# An antibody Fv against an archaeal RelE/StbE toxin

Target, a type II toxin-antitoxin mRNA interferase: MKYKIKTTKPFEKDFKNSNKNIREIAINKIEKLRNNPHSFKRLHGSLKGKYSLRVGEYRIVYAIDDDKKEVILYCLSHRKKVYERV

Starting Fv: VH: EVKLVESGGGLVQPGGSLRLSCATSGFTFKNYHMAWVRQPPGKALEWLAFISESGPVVTTDYSASVKGRFTISRDNSQSILYLQMNTLRAEDSATYYCARLDKKVGSYAYWGQGTLVTVSA VL: QVLMTQTPLSLPVSLGDQASISCRSSQSLLDDDDINVLEWYLQKPGQSPKLLIYKASNRFSGVPDRFSGSGSGTDFTLKISRVEAEDLGVYYCFQDYGGEHTFGGGTKLEIK

Predicted complex (target, then binder):
Amino acid sequence: MKYKIKTTKPFEKDFKNSNKNIREIAINKIEKLRNNPHSFKRLHGSLKGKYSLRVGEYRIVYAIDDDKKEVILYCLSHRKKVYERV
Amino acid sequence: EVKLVESGGGLVQPGGSLRLSCATSGFTFKNYHMAWVRQPPGKALEWLAFISESGPVVTTDYSASVKGRFTISRDNSQSILYLQMNTLRAEDSATYYCARLDKKVGSYAYWGQGTLVTVSA
Amino acid sequence: QVLMTQTPLSLPVSLGDQASISCRSSQSLLDDDDINVLEWYLQKPGQSPKLLIYKASNRFSGVPDRFSGSGSGTDFTLKISRVEAEDLGVYYCFQDYGGEHTFGGGTKLEIK
């Protein structure tokens, strides 16, 4: 069952500002979310209900809407800054 | 002054249904994660359900004990959290609390006083 | 599913004693950022639960410094350095990291 990938303006800004290597890895990793978005790390605290996809030293924070079969990409942040964005 | 007030508890027969409400005030309700937690008389706390703040996606999660029977929902225009409880069983008898997550610490820092649900034949 | 086991189930004390409550999880609560995702709550008789400790060792606002949390991974401890009457009640550990959100079974702190 495939999920549709949706982006947000913050994610798009982060993606454009990242270097080429990170963008290429991110594209490949995001495709894995279409088939199995629940298999990656659950987040806690202020990011409860969201998930984290590892991209090198960076993380894609995302949410899953199972009813609409959608994955919403919130940001692409360095691992140390993920909780600071809230 | 964050305020959470549960209501809608009462006596119900097995197999019946009940909807609990949690009226909230003192904060911008749509921006906060919420949960339901119950406690059978004389027993431990049991987390039941979670609903996220109302971003682009509202996510929910349920304990295995209530999944498929209970539904958590929110009405952001009225600032009310709901728990729809169907197919009630004797083991669902408990005090039901609503709780709000504190954004800074990421933990359930705010709780209502609870509403009692009794399921008896 | 993450199981949370508290010991002891009941802890009788005299006022002024030190109390120590143990919580063990069936899997590690240490996240990728070395944060232990473990909380402690107190429920006084006839009251709603109150948050005491978050991230294993941080006191929530207004919690007296006689309360301290420690531990890492799967083993956690809550200590009360000098028990006061207002500290009596049931203590719960709680996790929301390793699967479903789960409370421990509770530890009742009561007077001898």

The site centres on the toxin loop from Lys41 to Lys50, flanked by strand residues such as Ile72 and Tyr74 and by Arg79 in a helix. Antibody residues are labelled VH or VL and numbered sequentially along each chain; unlabelled residues belong to the toxin. No binding was measured, and every structure and outcome here is a computed prediction. Each step is compared with the current lead, initially the starting Fv.

## CDR-H3 and CDR-L1 at the central loop

Step 1 is VH G106V, at a CDR-H3 glycine that grazes Gly45, Ser46 and Lys48. Predicted binding is much weaker. The model finds no reliable binding arrangement, which suggests that a branched side chain crowds the loop.

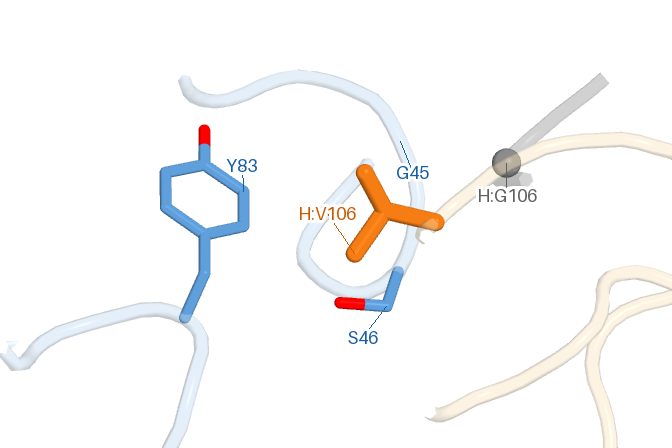
VH G106V near Gly45, Ser46 and Tyr83, with the old side chain gray, the new one orange and toxin residues blue. These views use one predicted model apiece and draw its polar contacts as dashes; the description keeps to bonds found in a majority of the models.

VL D31S, step 2, replaces a CDR-L1 aspartate hydrogen-bonded to His44. It is predicted to be neutral. Serine only brushes His44, but VL Asp32 gains a salt bridge to Arg59 and VL Ile35 meets His44, perhaps compensating.

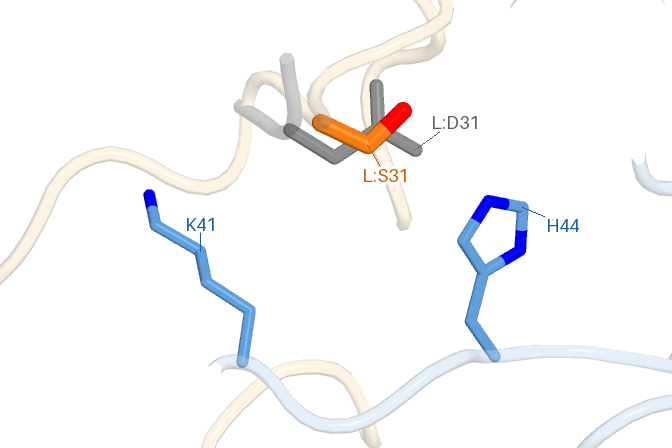
VL D31S with Lys41 and His44.

Step 3 returns to the glycine beside Gly45 and Ser46 with VH G106K. The variant ranks far lower. Its docking is uncertain, and lysine probably brings too much bulk, along with positive charge near a basic surface.

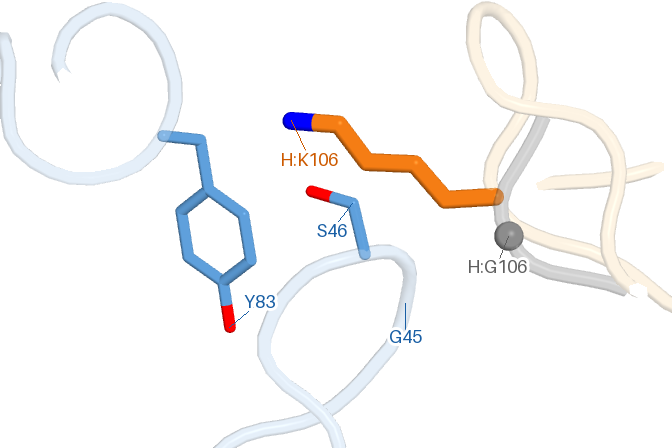
VH G106K with Gly45, Ser46 and Tyr83.

In step 4, VH L101I alters a CDR-H3 leucine resting against Gly45 and Lys48. The ranking is essentially unchanged. Isoleucine makes only glancing contact with Gly45, so a similar hydrophobic volume may be enough here.

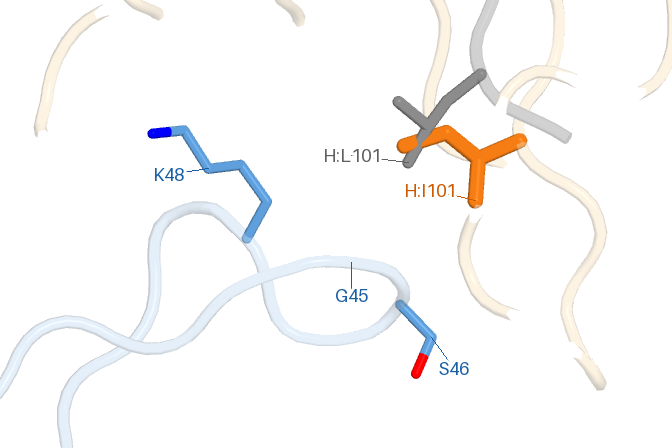
VH L101I with Gly45, Ser46 and Lys48.

Step 5, VH G106S, gives the loop-grazing glycine a hydroxymethyl group. Affinity is expected to stay about the same. Serine lies against Gly45 and hydrogen-bonds to the backbone and side chain of Ser46. A small residue apparently fits, though its bonds may only repay the cost of shedding water. The starting Fv remains the current lead.

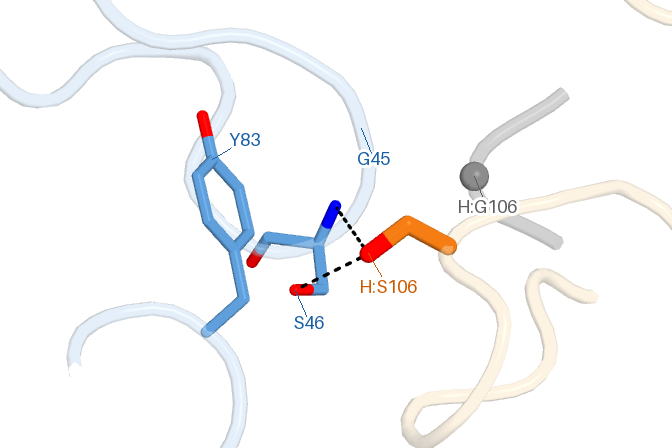
VH G106S with Gly45, Ser46 and Tyr83.

## CDR-H2 and CDR-L3

VH T59D, step 6, changes a CDR-H2 threonine in light contact with Gly49 and Ile64. It is predicted to be deleterious. The complex cannot be placed with confidence; a carboxylate may be poorly accommodated beside these uncharged residues.

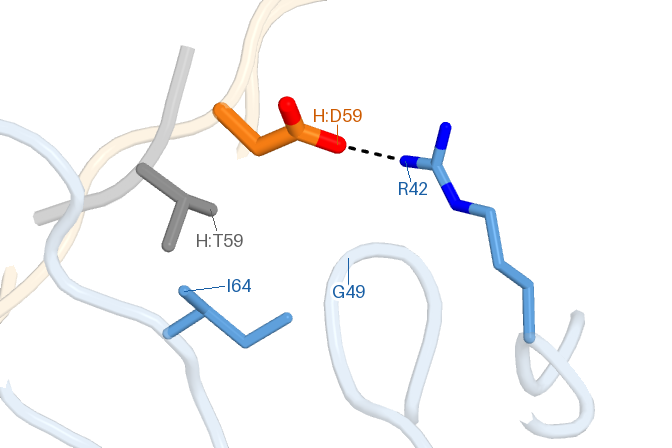
VH T59D with Arg42, Gly49 and Ile64.

Step 7 is VL D96S, at a CDR-L3 aspartate that lies against Lys48 and forms a salt bridge with it. Predicted binding is much stronger, and this becomes the current lead. Serine just reaches His44, while framework VH Asp61 takes up Lys48 and VH Leu101 meets Ser46. Those last contacts also appeared in step 5 without benefit, so they do not explain the gain alone. A smaller residue may let the loop settle more comfortably.

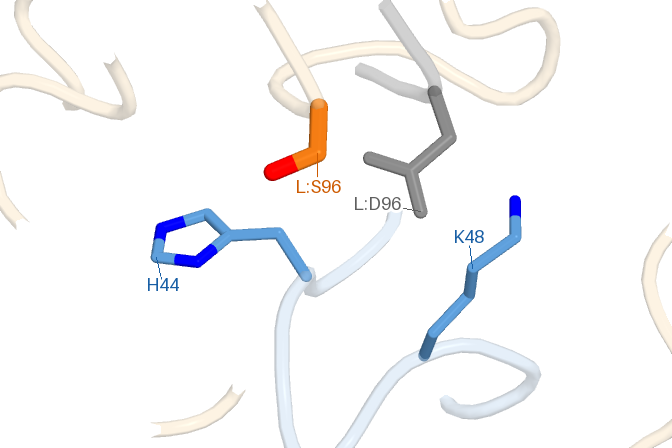
VL D96S with His44 and Lys48.

In step 8, VH V57F enlarges a CDR-H2 valine that now sits against Asp65. The mutation is expected to reduce affinity sharply. Phenylalanine spreads across Ala63, Ile64, Asp65 and Ile72, but VH Thr59 leaves Gly49 and VL Ile35 leaves His44 and Tyr83. The ring may shift the whole Fv.

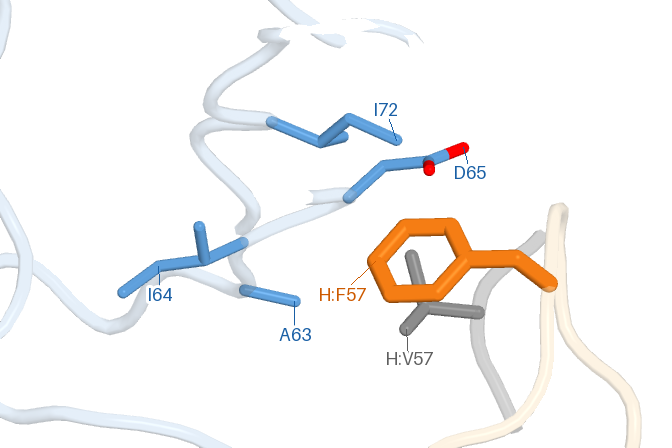
VH V57F with Ala63, Ile64, Asp65 and Ile72.

VH F50Y, step 9, adds a hydroxyl to the CDR-H2 ring that leans on Lys48. It ranks worse. Tyrosine keeps that contact and hydrogen-bonds to the Lys48 backbone, so the contacts do not account for the loss. Burying the hydroxyl may cost more than the bond returns.

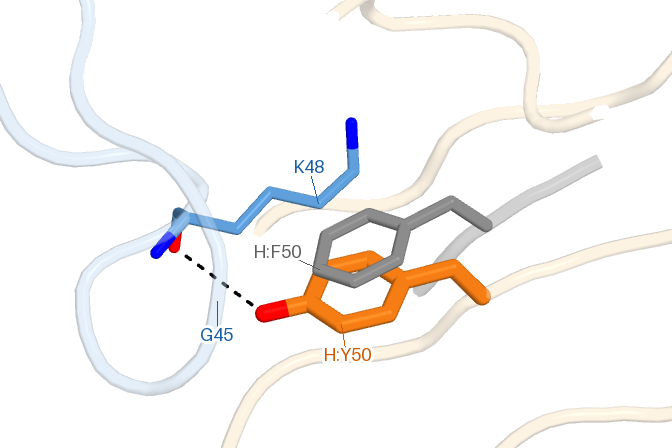
VH F50Y with Gly45 and Lys48.

## The basic flank and the loop around Gly45

Step 10, VL D33E, lengthens a CDR-L1 acid that pairs with Arg59 in the current lead. Predicted binding is weaker. Glutamate pairs with Arg79 instead, and the contacts of VH Leu101 with Ser46 and VL Ile35 with His44 disappear. The extra reach seems to disturb the fit at the central loop.

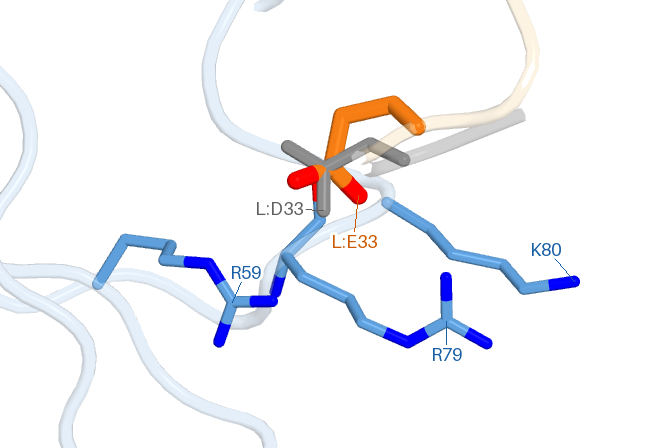
VL D33E with Arg59, Arg79 and Lys80.

VH K103F, step 11, replaces a CDR-H3 lysine that skims Ser46 and Val86. The variant ranks far worse. No dependable complex emerges, possibly because a rigid ring cannot bend aside as lysine can.

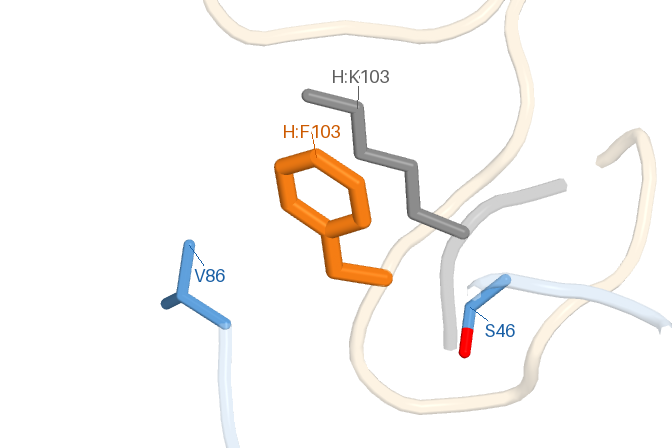
VH K103F with Ser46 and Val86.

In step 12, VL D31Y changes the aspartate that touches and hydrogen-bonds to His44. It is predicted to be strongly deleterious. Tyrosine covers Lys41, Leu43 and His44, but the hydrogen bond goes and the CDR-L1 salt bridges rearrange, with VL Asp33 losing Arg59. Since serine was tolerated earlier, bulk is the likelier problem.

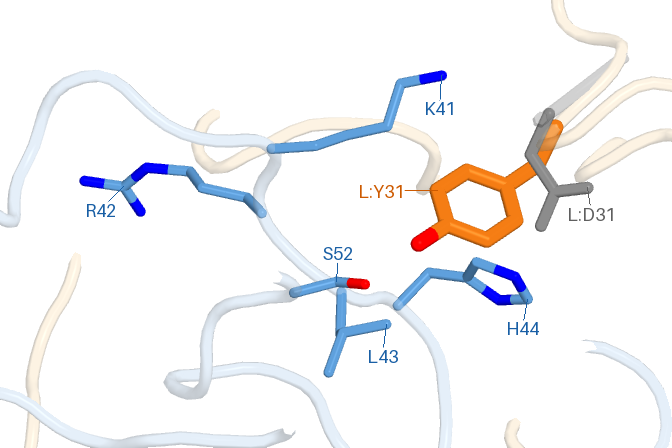
VL D31Y with Lys41, Arg42, Leu43, His44 and Ser52.

Step 13 is VL S96N, at the serine lightly touching His44. This design ranks lower. Asparagine grazes His44 and Gly45, and VH Pro56 loses Ile72. Asparagine is close to aspartate in size, so serine's advantage may lie in being small as well as uncharged.

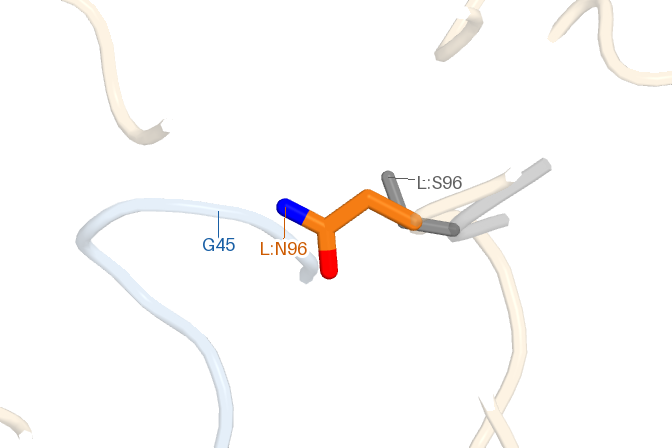
VL S96N with Gly45.

VH L101N, step 14, makes the leucine against Gly45 and Ser46 polar. A large reduction in affinity is expected. Asparagine holds no lasting contact with the toxin. Together with the tolerance of isoleucine, this points to a need for a hydrophobic side chain.

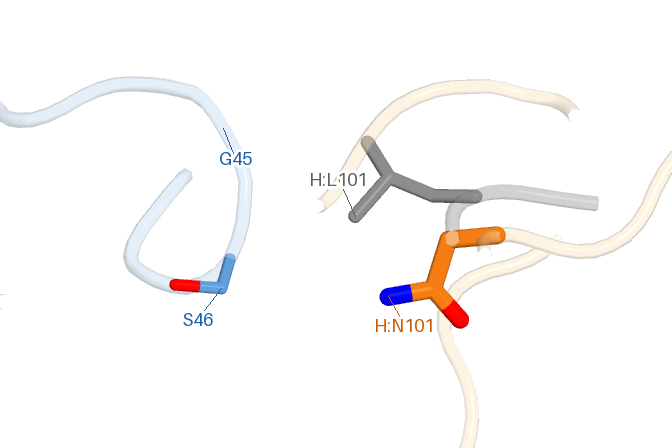
VH L101N with Gly45 and Ser46.

## The strand edge and the Lys48 region

Step 15, VH P56D, replaces a CDR-H2 proline resting on Ile72. It is expected to enhance affinity and is carried forward in the current lead. Aspartate retains Ile72, adds contact with Tyr74 and hydrogen-bonds to it, while VL Asp32 gains a salt bridge to Arg54. A carboxylate is a good acceptor for a tyrosine hydroxyl, which plausibly explains the gain.

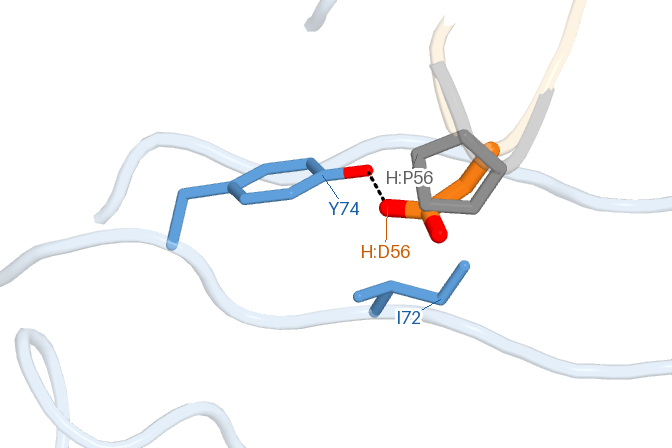
VH P56D with Ile72 and Tyr74.

In step 16, VH T59Q changes the threonine now seated against Gly49. Predicted binding is weaker. Glutamine keeps that contact, leaving the cause unclear. As aspartate also ranked lower, threonine's compact, branched shape may matter.

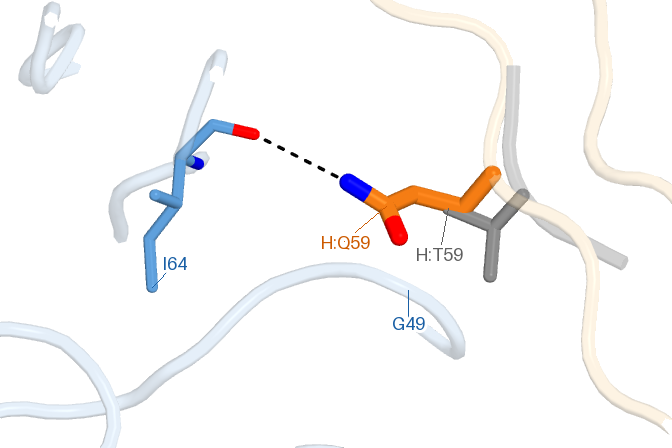
VH T59Q with Gly49 and Ile64.

VL H101E, step 17, alters a CDR-L3 histidine lying against Lys48. The mutation is predicted to be beneficial and joins the current lead. Glutamate forms a salt bridge with Lys48. Read beside step 7, this suggests that an acid's value depends on where it meets the lysine from.

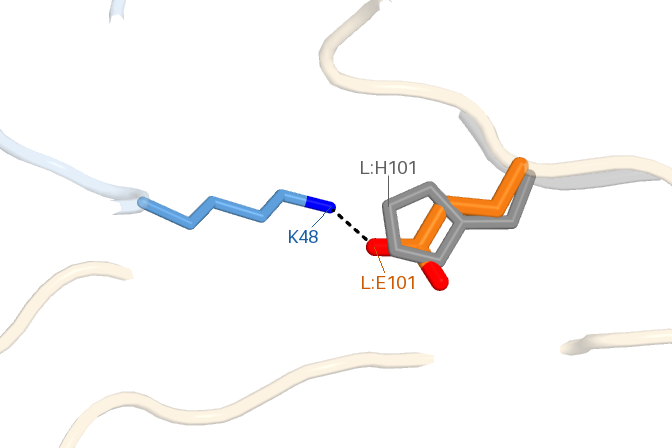
VL H101E with Lys48.

Step 18 tests VH G106K in this new background, where the glycine still grazes Gly45 and Ser46. It ranks far lower. The binding arrangement is again unresolved, consistent with the space remaining too tight for lysine.

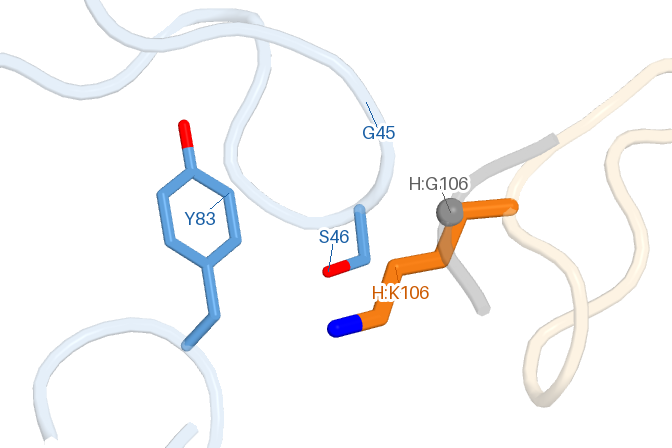
VH G106K with Gly45, Ser46 and Tyr83.

## The interface as a whole

The best design carries VL D96S + VH P56D + VL H101E. It ranks far higher than the starting Fv, and its interface is predicted with confidence.

Final Fv: VH: EVKLVESGGGLVQPGGSLRLSCATSGFTFKNYHMAWVRQPPGKALEWLAFISESGDVVTTDYSASVKGRFTISRDNSQSILYLQMNTLRAEDSATYYCARLDKKVGSYAYWGQGTLVTVSA VL: QVLMTQTPLSLPVSLGDQASISCRSSQSLLDDDDINVLEWYLQKPGQSPKLLIYKASNRFSGVPDRFSGSGSGTDFTLKISRVEAEDLGVYYCFQSYGGEETFGGGTKLEIK

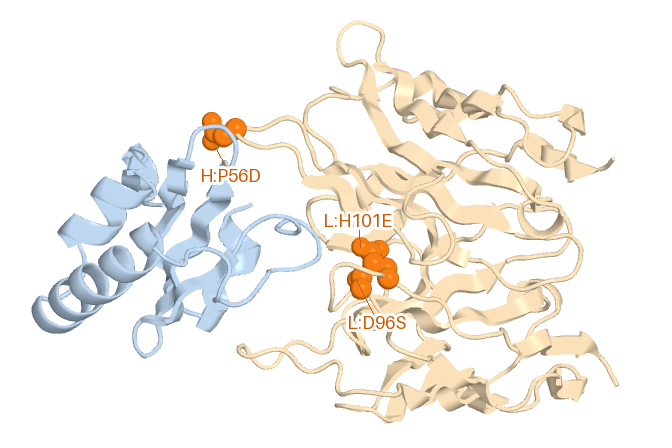
The final complex, with the toxin pale blue, the Fv pale orange and side chains that differ from the start as orange spheres.

The predictions favor a close fit to the central loop, surrounded by well-placed acids. Lys48 is the hub, with VH Phe50 against it and salt bridges from VH Asp61 and VL Glu101, while VL position 96 does best as a small serine. Gly45 and Ser46 call for leucine or isoleucine at VH 101 and glycine or serine at VH 106, and His44 for a compact polar residue at VL 31.

Farther out, the favored design pairs VH Glu53 with Lys50, VH Asp61 with Arg42, and short VL Asp33 with Arg59 and Arg79. It offers Tyr74 an acceptor at VH 56 and keeps VH Val57 and VH Thr59 compact. The predictions argue against aromatic rings at VH 57, VH 103 and VL 31, a hydroxyl on VH Phe50, a polar amide at VH 101 and bulk at VH 106. On this surface, an added contact is not enough to predict stronger binding.